# Reading a Helical Binder's Interface, One Mutation at a Time

What should a small protein place against a tryptophan? Only one sits in the patch we study here, and its broad aromatic ring invites greasy company. The target is a cyclic nucleotide-binding domain-containing protein from Gammaproteobacteria. The binder is a minibinder of 67 residues.

Target sequence: MLTDEQLKKYGFFKPLTDERAAAIVALAKTINLPADTEVLREGQQADNLYLVLEGRLSLAMYVPGRAPEKSIVSTISRGELLGWSALLPGRMWQATARTLKPPRLLAIDGTKLRELCDRDHEIGYAVMKHVLTVVGQRLAESRLQLLDMFAHPDG

Starting binder sequence: SDDDDAALYLAFLDFPIDFVERASDKLSVEQMLITIKFGIDLLANQHNPEKLRRSGRDFVREYRRSQ

Modelled complex:
């Protein structure tokens, strides 16, 4: 069971009051997984947002096209967020996440979290700002590959 | 051209971070969700310039509607 002090060590919870953090935790379950386990599989329905409490995962995105089978690979570690597509209704995972170092994860129901964000706009602002920052960081990491695809076609 | 369009869309990739950090109390939750959706679509379609352009047009349309 995570205490209020333990929760504040994670950036996702840091801007929230203890009461609001507890409201999110009430929507969540802690899970422990062995190494070499798929947490997200590309094409499956996105249902949970995950916060890595301990351990490490790989995230691989399928990149078909001119450089077929090319994967964008990232490492997701303690304190990092995974599965933000779960905040959007009807979304499927666009990437596959696999455990490397056995993780402990906080699995947060995406639909219920979206509804909570709508009911409590302080929660909504904090959660969405954090998710937007994470998505933006992933985009920045991918930007060089995208520029290479468009800037170096033939010359 | 297509190269100019692609460079424009790629420069647009910094928009979500910069926009949120500057407009902290001006964005609604709906506007942030629209922006997150755009970012996810960019990540999913980063290899396909035509899909990136479509995602950008959809984002602008939805964002204008939300104002």
């Amino acid at each position: 069971m995570l205490t209020d002090e333990q929760l504040k060590k994670y950036g996702f919870f840091k801007p929230l009051t203890d009461e609001r953090a507890a409201a999110i935790v009430a929507l969540a379950k802690t899970i422990n997984l062995p190494a070499d386990t798929e947490v997200l599989r590309e094409g499956q329905q996105a249902d949970n947002l995950y916060l890595v409490l301990e351990g490490r995962l790989s995230l691989a995105m399928y990149v078909p096209g001119r450089a077929p089978e090319k994967s964008i690979v990232s490492t997701i570690s303690r304190g990092e967020l995974l599965g933000w597509s779960a905040l959007l209704p009807g979304r499927m995972w666009q990437a596959t996440a696999r455990t490397l170092k056995p993780p402990r994860l906080l699995a947060i129901d995406g639909t219920k979290l979206r509804e909570l964000c709508d009911r409590d706009h302080e929660i909504g602002y904090a959660v969405m700002k954090h998710v937007l920052t994470v998505v933006g960081q992933r985009l920045a990491e991918s930007r060089l590959q995208l520029l290479d695809m468009f800037a170096h076609p033939d010359g | 051209s297509d190269d100019d369009d692609a460079a424009l869309y790629l420069a647009f990739l910094d928009f979500p971070i910069d926009f949120v950090e500057r407009a902290s109390d001006k964005l609604s939750v709906e506007q942030m969700l629209i922006t997150i959706k755009f970012g996810i679509d960019l990540l999913a379609n980063q290899h396909n310039p035509e899909k990136l352009r479509r995602s950008g047009r959809d984002f602008v349309r939805e964002y204008r509607r939300s104002q």

The tryptophan is the target's W84. Around it lie greasy residues such as L88, L132, L139 and F150, and basic ones such as R91, K129 and R143. The binder meets them with two helices and the loop after the second. Every structure and every outcome below is a model's computation; nobody has measured any of them. The best design so far is called the parent.

## 1. L13→D

Would the L13→D variant outcompete the parent? L13, on the binder's helix 1, rests against the target's L139 and R143.

Prediction: plausibly not; the two look evenly matched, and the parent stays. D13 only grazes R143. Opposite charges attract, which may offset some of the lost greasy contact.

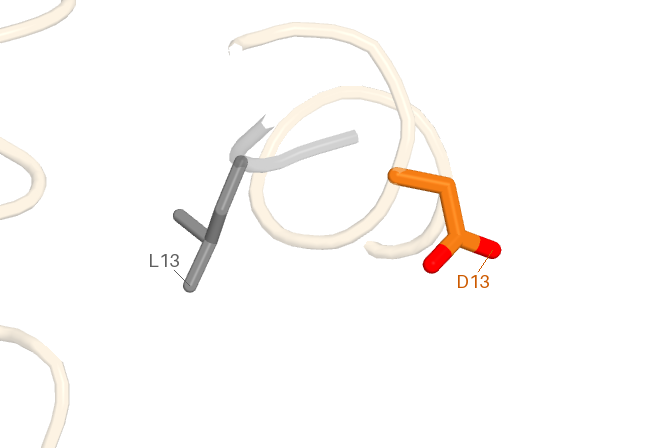
L13→D, old side chain gray and new one orange, with the old binder laid onto the new pose; no target residue (blue in these close-ups) is near enough to be drawn. These views use one predicted model apiece and draw its polar contacts as dashes; the description keeps to bonds found in a majority of the models.

## 2. H47→W

Does H47→W compromise recognition of the target? H47, in the loop after helix 2, sits against the target's V63 and P64.

Prediction: no, recognition is unaffected, and the parent stays. W47 keeps V63 and reaches I72, Q145 and M149, but P64 is lost, as is the hydrogen bond from the binder's S24 backbone to Y125. Gains and losses may roughly cancel.

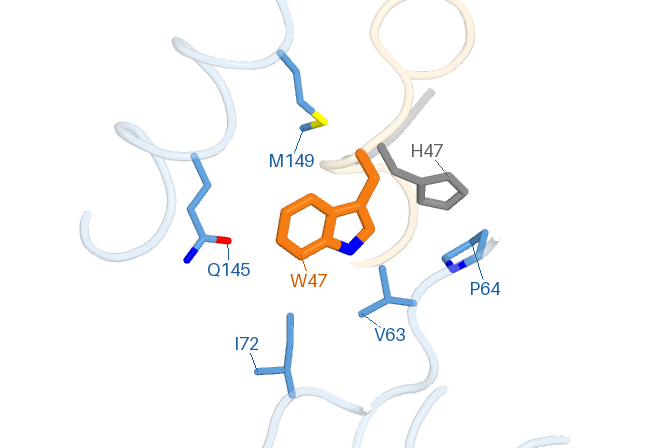
H47→W beside the target's V63, P64, I72, Q145 and M149.

## 3. M32→E

M32→E: keep or toss, binding-wise? M32, on helix 2, nestles against the target's Y125 and M128.

Prediction: toss; binding worsens, and the parent stays. The model cannot place E32 with confidence, so no new contact can be read. A charged side chain is probably a poor substitute for a greasy one beside M128.

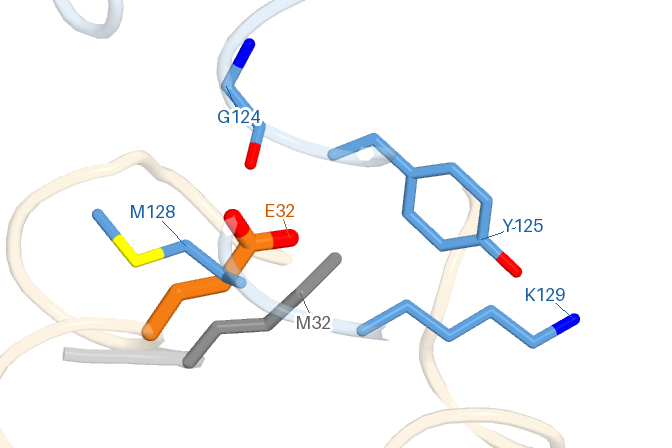
M32→E near the target's G124, Y125, M128 and K129.

## 4. D25→H

Does D25→H improve the affinity of this binder for the target? D25, near the end of helix 1, has only slight contact with the target's Y125.

Prediction: no, affinity holds steady, and the parent stays. H25 touches Y125 just as lightly, though the S24 backbone hydrogen bond to Y125 disappears. With so little contact before or after, a small effect is unsurprising.

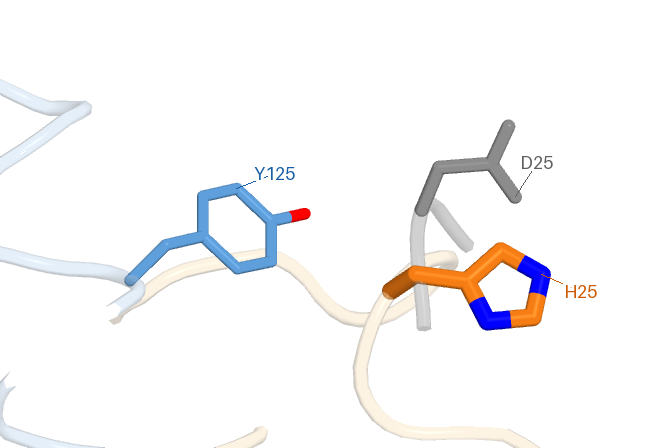
D25→H beside the target's Y125.

## 5. Q46→R

How does the Q46→R variant fare against the parent? Q46, in the loop after helix 2, hydrogen-bonds to the target's S142 and lies against L146.

Prediction: it fares better, and becomes the new parent. The binder shifts. R46 forms a salt bridge with the target's E42, touches M61 and P64, and hydrogen-bonds to the backbone of Y62. Elsewhere, the binder's Y9 gains a hydrogen bond to S142, while L42 loses L139. Arginine's positive charge facing an acid is a likely part of the gain.

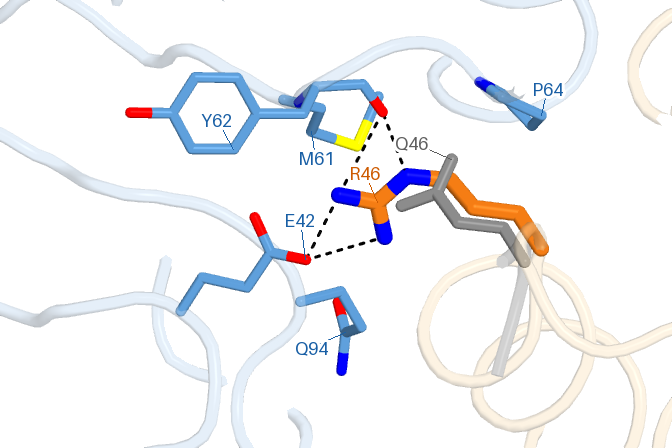
Q46→R with the target's E42, M61, Y62, P64 and Q94, the old binder laid onto the new pose.

## 6. S24→I/K26→R

Would a design with S24→I/K26→R outcompete the parent? Both residues are on helix 1. S24 just brushes the target's L132, and K26 has no steady contact.

Prediction: yes, plausibly by a large margin, and it becomes the new parent. I24 now meets K129, L132 and T133, while R26 still touches nothing steadily. The added greasy surface at 24 is the likelier source, but the two mutations were never separated.

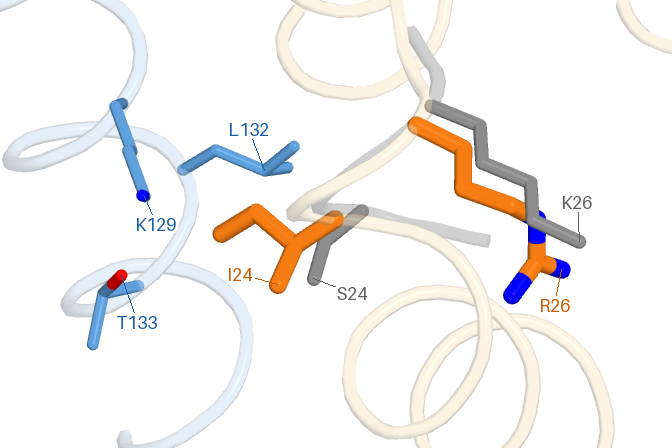
S24→I/K26→R near the target's K129, L132 and T133.

## 7. M32→L

Does M32→L compromise recognition of the target? In this parent, M32 touches the target's Y125, M128, K129 and L132.

Prediction: yes, recognition is badly compromised, and the parent stays. L32 keeps all but L132. Farther off, the binder's D3 loses its salt bridge with R66. Leucine is greasy too, so polarity cannot be the reason here, and the contacts only partly explain so large a drop.

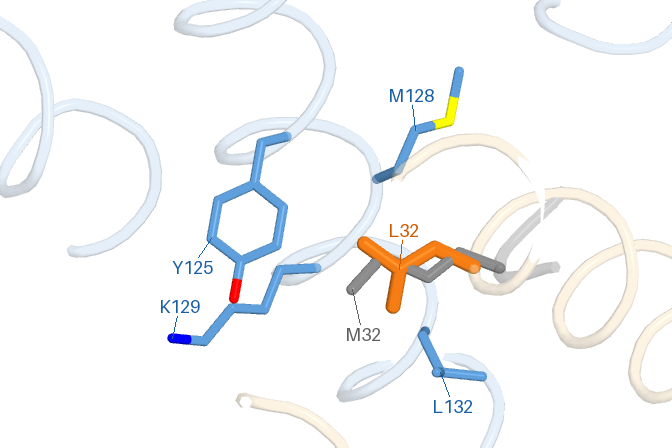
M32→L with the target's Y125, M128, K129 and L132.

## 8. D41→E

D41→E: keep or toss? D41, on helix 2, holds a salt bridge with the target's R91.

Prediction: toss; binding worsens by a large margin, and the parent stays. E41 has no steady contact with the target, and the binder's H47 lets go of P64. The charge is the same but the side chain is longer, and the lost salt bridge is the likely cost.

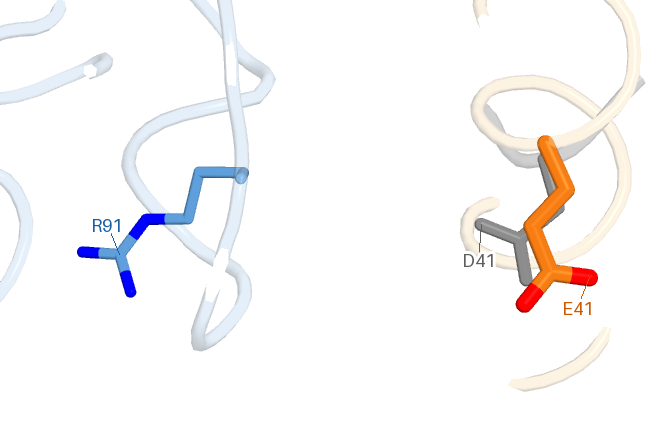
D41→E beside the target's R91.

## 9. G39→W

Does G39→W improve the binder's affinity? G39, on helix 2, skims the target's V135 and L139.

Prediction: no, affinity drops, and the parent stays. W39 gains contact with L132, V135, G136 and L139. Yet the binder's D3 loses its salt bridge with R66, and A6 loses F150. The large ring probably takes up room that glycine left free, at the expense of contacts elsewhere.

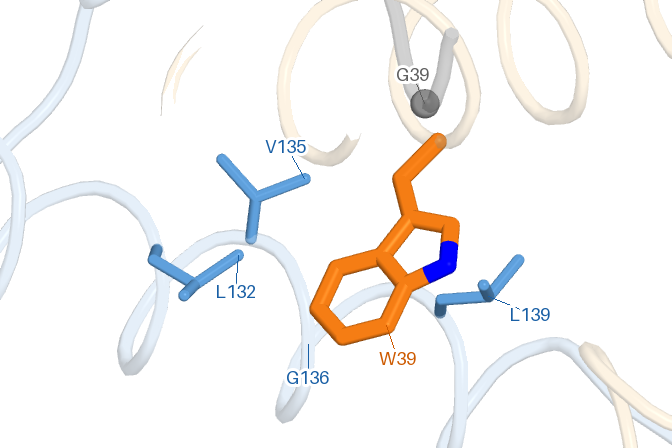
G39→W among the target's L132, V135, G136 and L139.

## 10. D25→A/I36→V

How does the D25→A/I36→V variant fare against the parent? D25 now has a salt bridge with the target's K129, and I36, on helix 2, sits against M128, V131 and L132.

Prediction: it fares far worse, and the parent stays. Neither new side chain is placed with confidence. Alanine has no charge to offer K129 and valine is smaller than isoleucine, so either could contribute; the pair does not say which.

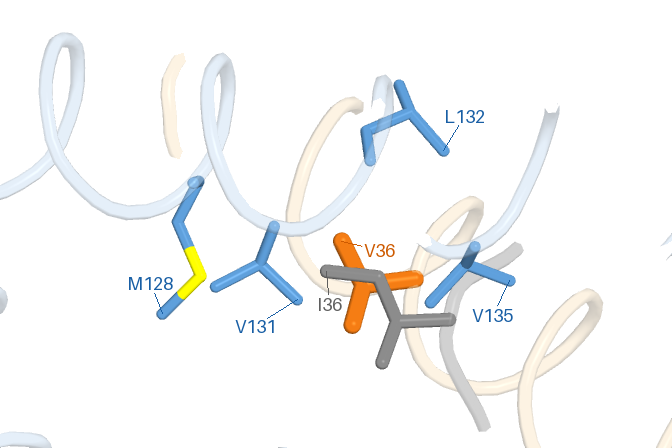
I36→V near the target's M128, V131, L132 and V135.

## 11. D2→H/M32→Q

Would the D2→H/M32→Q variant outcompete the parent? D2, at the start of helix 1, touches the target's G65. M32 touches Y125, M128, K129 and L132.

Prediction: no, plausibly it would lose heavily, and the parent stays. H2 has no steady contact, and Q32 keeps only M128 and L132. Glutamine's polarity may suit this greasy spot poorly, though the blame cannot be divided between the two mutations.

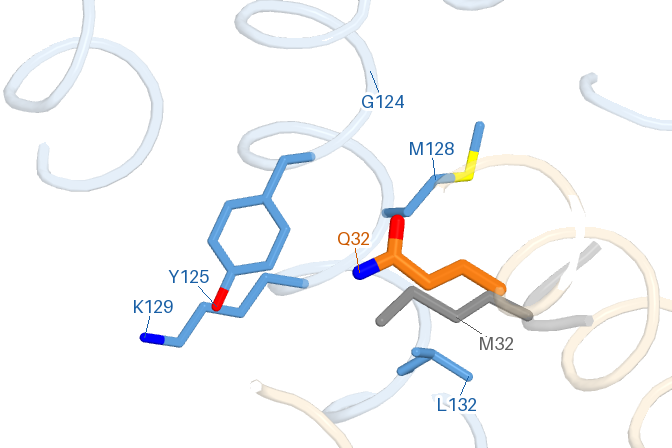
M32→Q with the target's G124, Y125, M128, K129 and L132.

## 12. L13→F

Does L13→F compromise recognition of the target? L13 now touches the target's L139, S142 and R143.

Prediction: yes, severely, and the parent stays. F13 keeps all three and adds L146, but the binder's D3 loses its salt bridge with R66 and Y9 its hydrogen bond to S142. The bulkier ring may be displacing its neighbors.

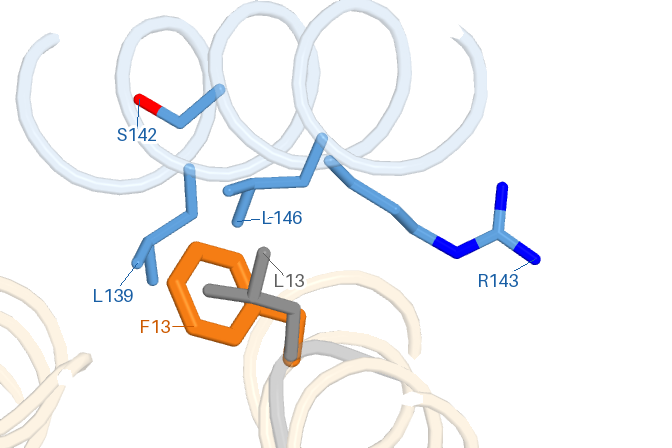
L13→F beside the target's L139, S142, R143 and L146.

## 13. L33→E/T35→E

L33→E/T35→E: keep or toss? Both are on helix 2. L33 lies against the target's R114 and M128, and T35 against L132.

Prediction: toss; binding worsens greatly, and the parent stays. E33 gains a salt bridge with R114 and touches L88, while E35 stays on L132. One new salt bridge evidently does not pay for two added charges, perhaps because their surroundings are largely greasy.

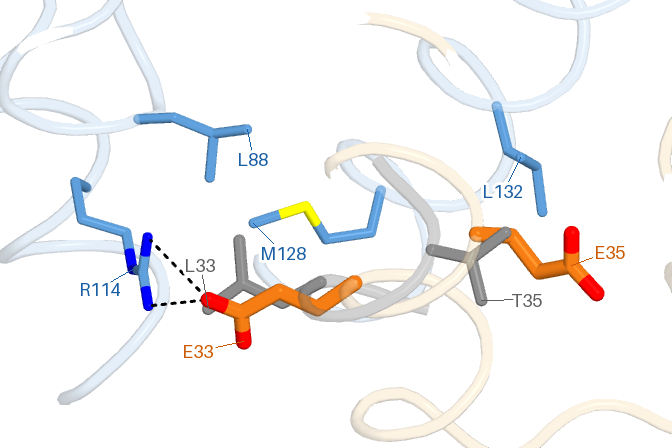
L33→E/T35→E with the target's L88, R114, M128 and L132.

## 14. I17→T/I24→L

Does I17→T/I24→L improve the binder's affinity? Both are on helix 1. I17 meets the target's L139, A140 and R143; I24 meets K129, L132 and T133.

Prediction: no, affinity drops sharply, and the parent stays. T17 merely skims L139 and A140, and L24 loses T133. Threonine's smaller, more polar side chain is one plausible cause, but the two mutations arrive together.

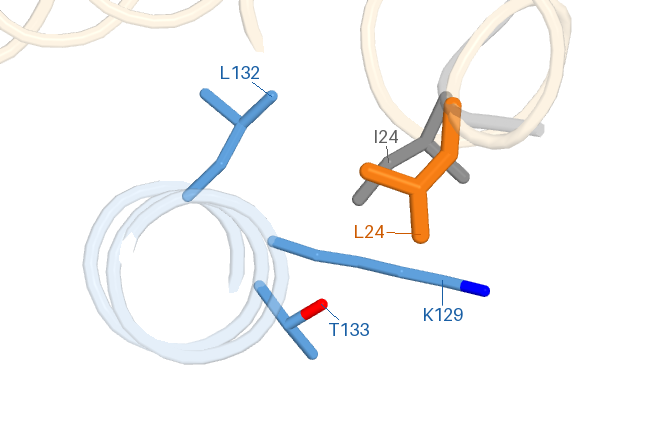
I24→L near the target's K129, L132 and T133.

## 15. L27→A/K37→R

How does the L27→A/K37→R variant fare against the parent? L27, between the helices, lightly touches the target's Y125 and L132. K37, on helix 2, rests on L88.

Prediction: it fares about equally, and the parent stays. A27 still grazes Y125, and R37 keeps L88 while sitting near R91, a like charge. Lysine was already positive, which may be why arginine changes little.

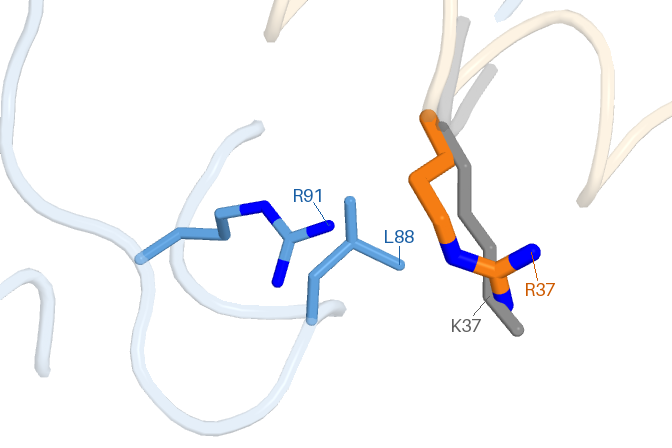
K37→R beside the target's L88 and R91.

## 16. V20→I

Would the V20→I variant outcompete the parent? V20, on helix 1, sits against the target's L132.

Prediction: yes, plausibly it would, and it becomes the new parent. I20 touches the same L132, so the contacts themselves explain little. Isoleucine's slightly larger greasy side chain may fill the space better.

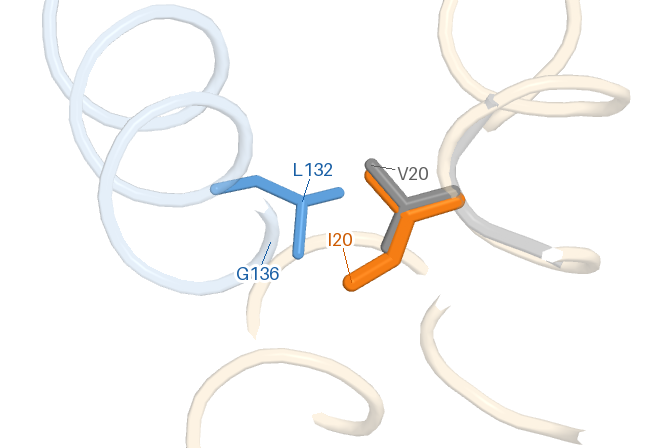
V20→I with the target's L132 and G136.

## 17. M32→D

Does M32→D compromise recognition of the target? M32 still touches the target's Y125, M128, K129 and L132.

Prediction: yes, recognition is badly compromised, and the parent stays. D32 cannot be placed with confidence. A short, charged side chain probably cannot replace methionine's greasy contacts.

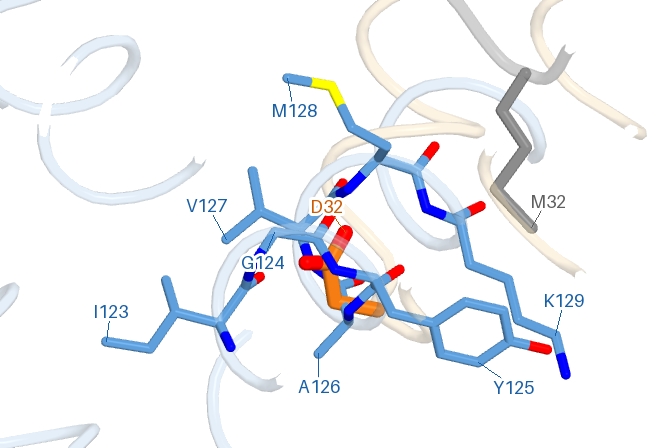
M32→D, laid onto the earlier design's pose, near the target's I123, G124, Y125, A126, V127, M128 and K129.

## 18. D2→G

D2→G: keep or toss? D2 touches the target's G65 from the start of helix 1.

Prediction: either; binding is unaffected, and the parent stays. G2 grazes P64 and G65. Glycine has no side chain to speak of, so D2's was probably contributing little.

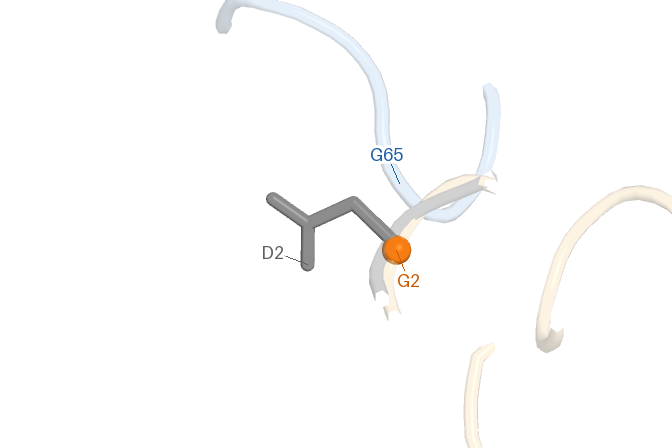
D2→G beside the target's G65.

## The design that remains

The overall best carries Q46→R, S24→I, K26→R and V20→I, and is predicted to bind far better than the starting design.

Final binder sequence: SDDDDAALYLAFLDFPIDFIERAIDRLSVEQMLITIKFGIDLLANRHNPEKLRRSGRDFVREYRRSQ

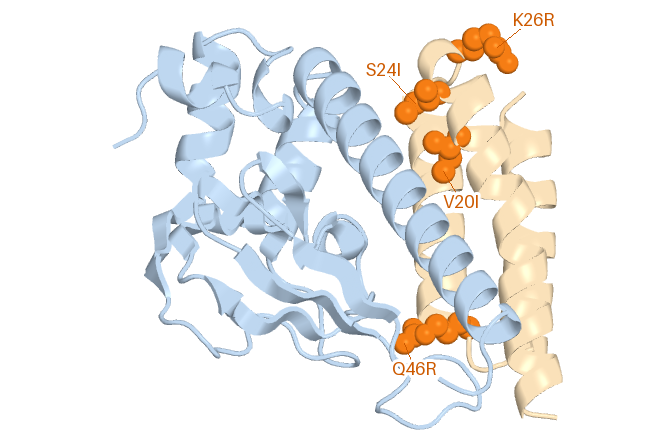
The whole final complex, target pale blue and binder pale orange, with the side chains that differ from the start as orange spheres.

## What this target wants from a binder

The predictions favor a greasy face along both helices. On helix 1, isoleucine does well at 20, and probably at 24, facing the target's L132. On helix 2, methionine at 32 is the clearest preference: glutamate, aspartate and even leucine each lose alone, and glutamine loses in company. I40 and L43 supply the greasy contact with W84, though neither was varied.

Charge pays where it meets a partner. Arginine at 46 suits the target's E42, and aspartate at 41 suits R91, where the longer glutamate does not. D25 pairs with K129 in the final model, but its worth is less certain: histidine cost nothing in the starting design, and alanine lost only alongside I36→V.

The predictions advise against tryptophan at 39, phenylalanine at 13, and glutamate at 33 and 35 together. Position 13 keeps some doubt, since aspartate was neutral there in the starting design. Positions 2, 27, 37 and 47 each tolerated at least one change, so they look like freer ground. A new contact is no guarantee of a gain: several losing designs made new ones while giving up others.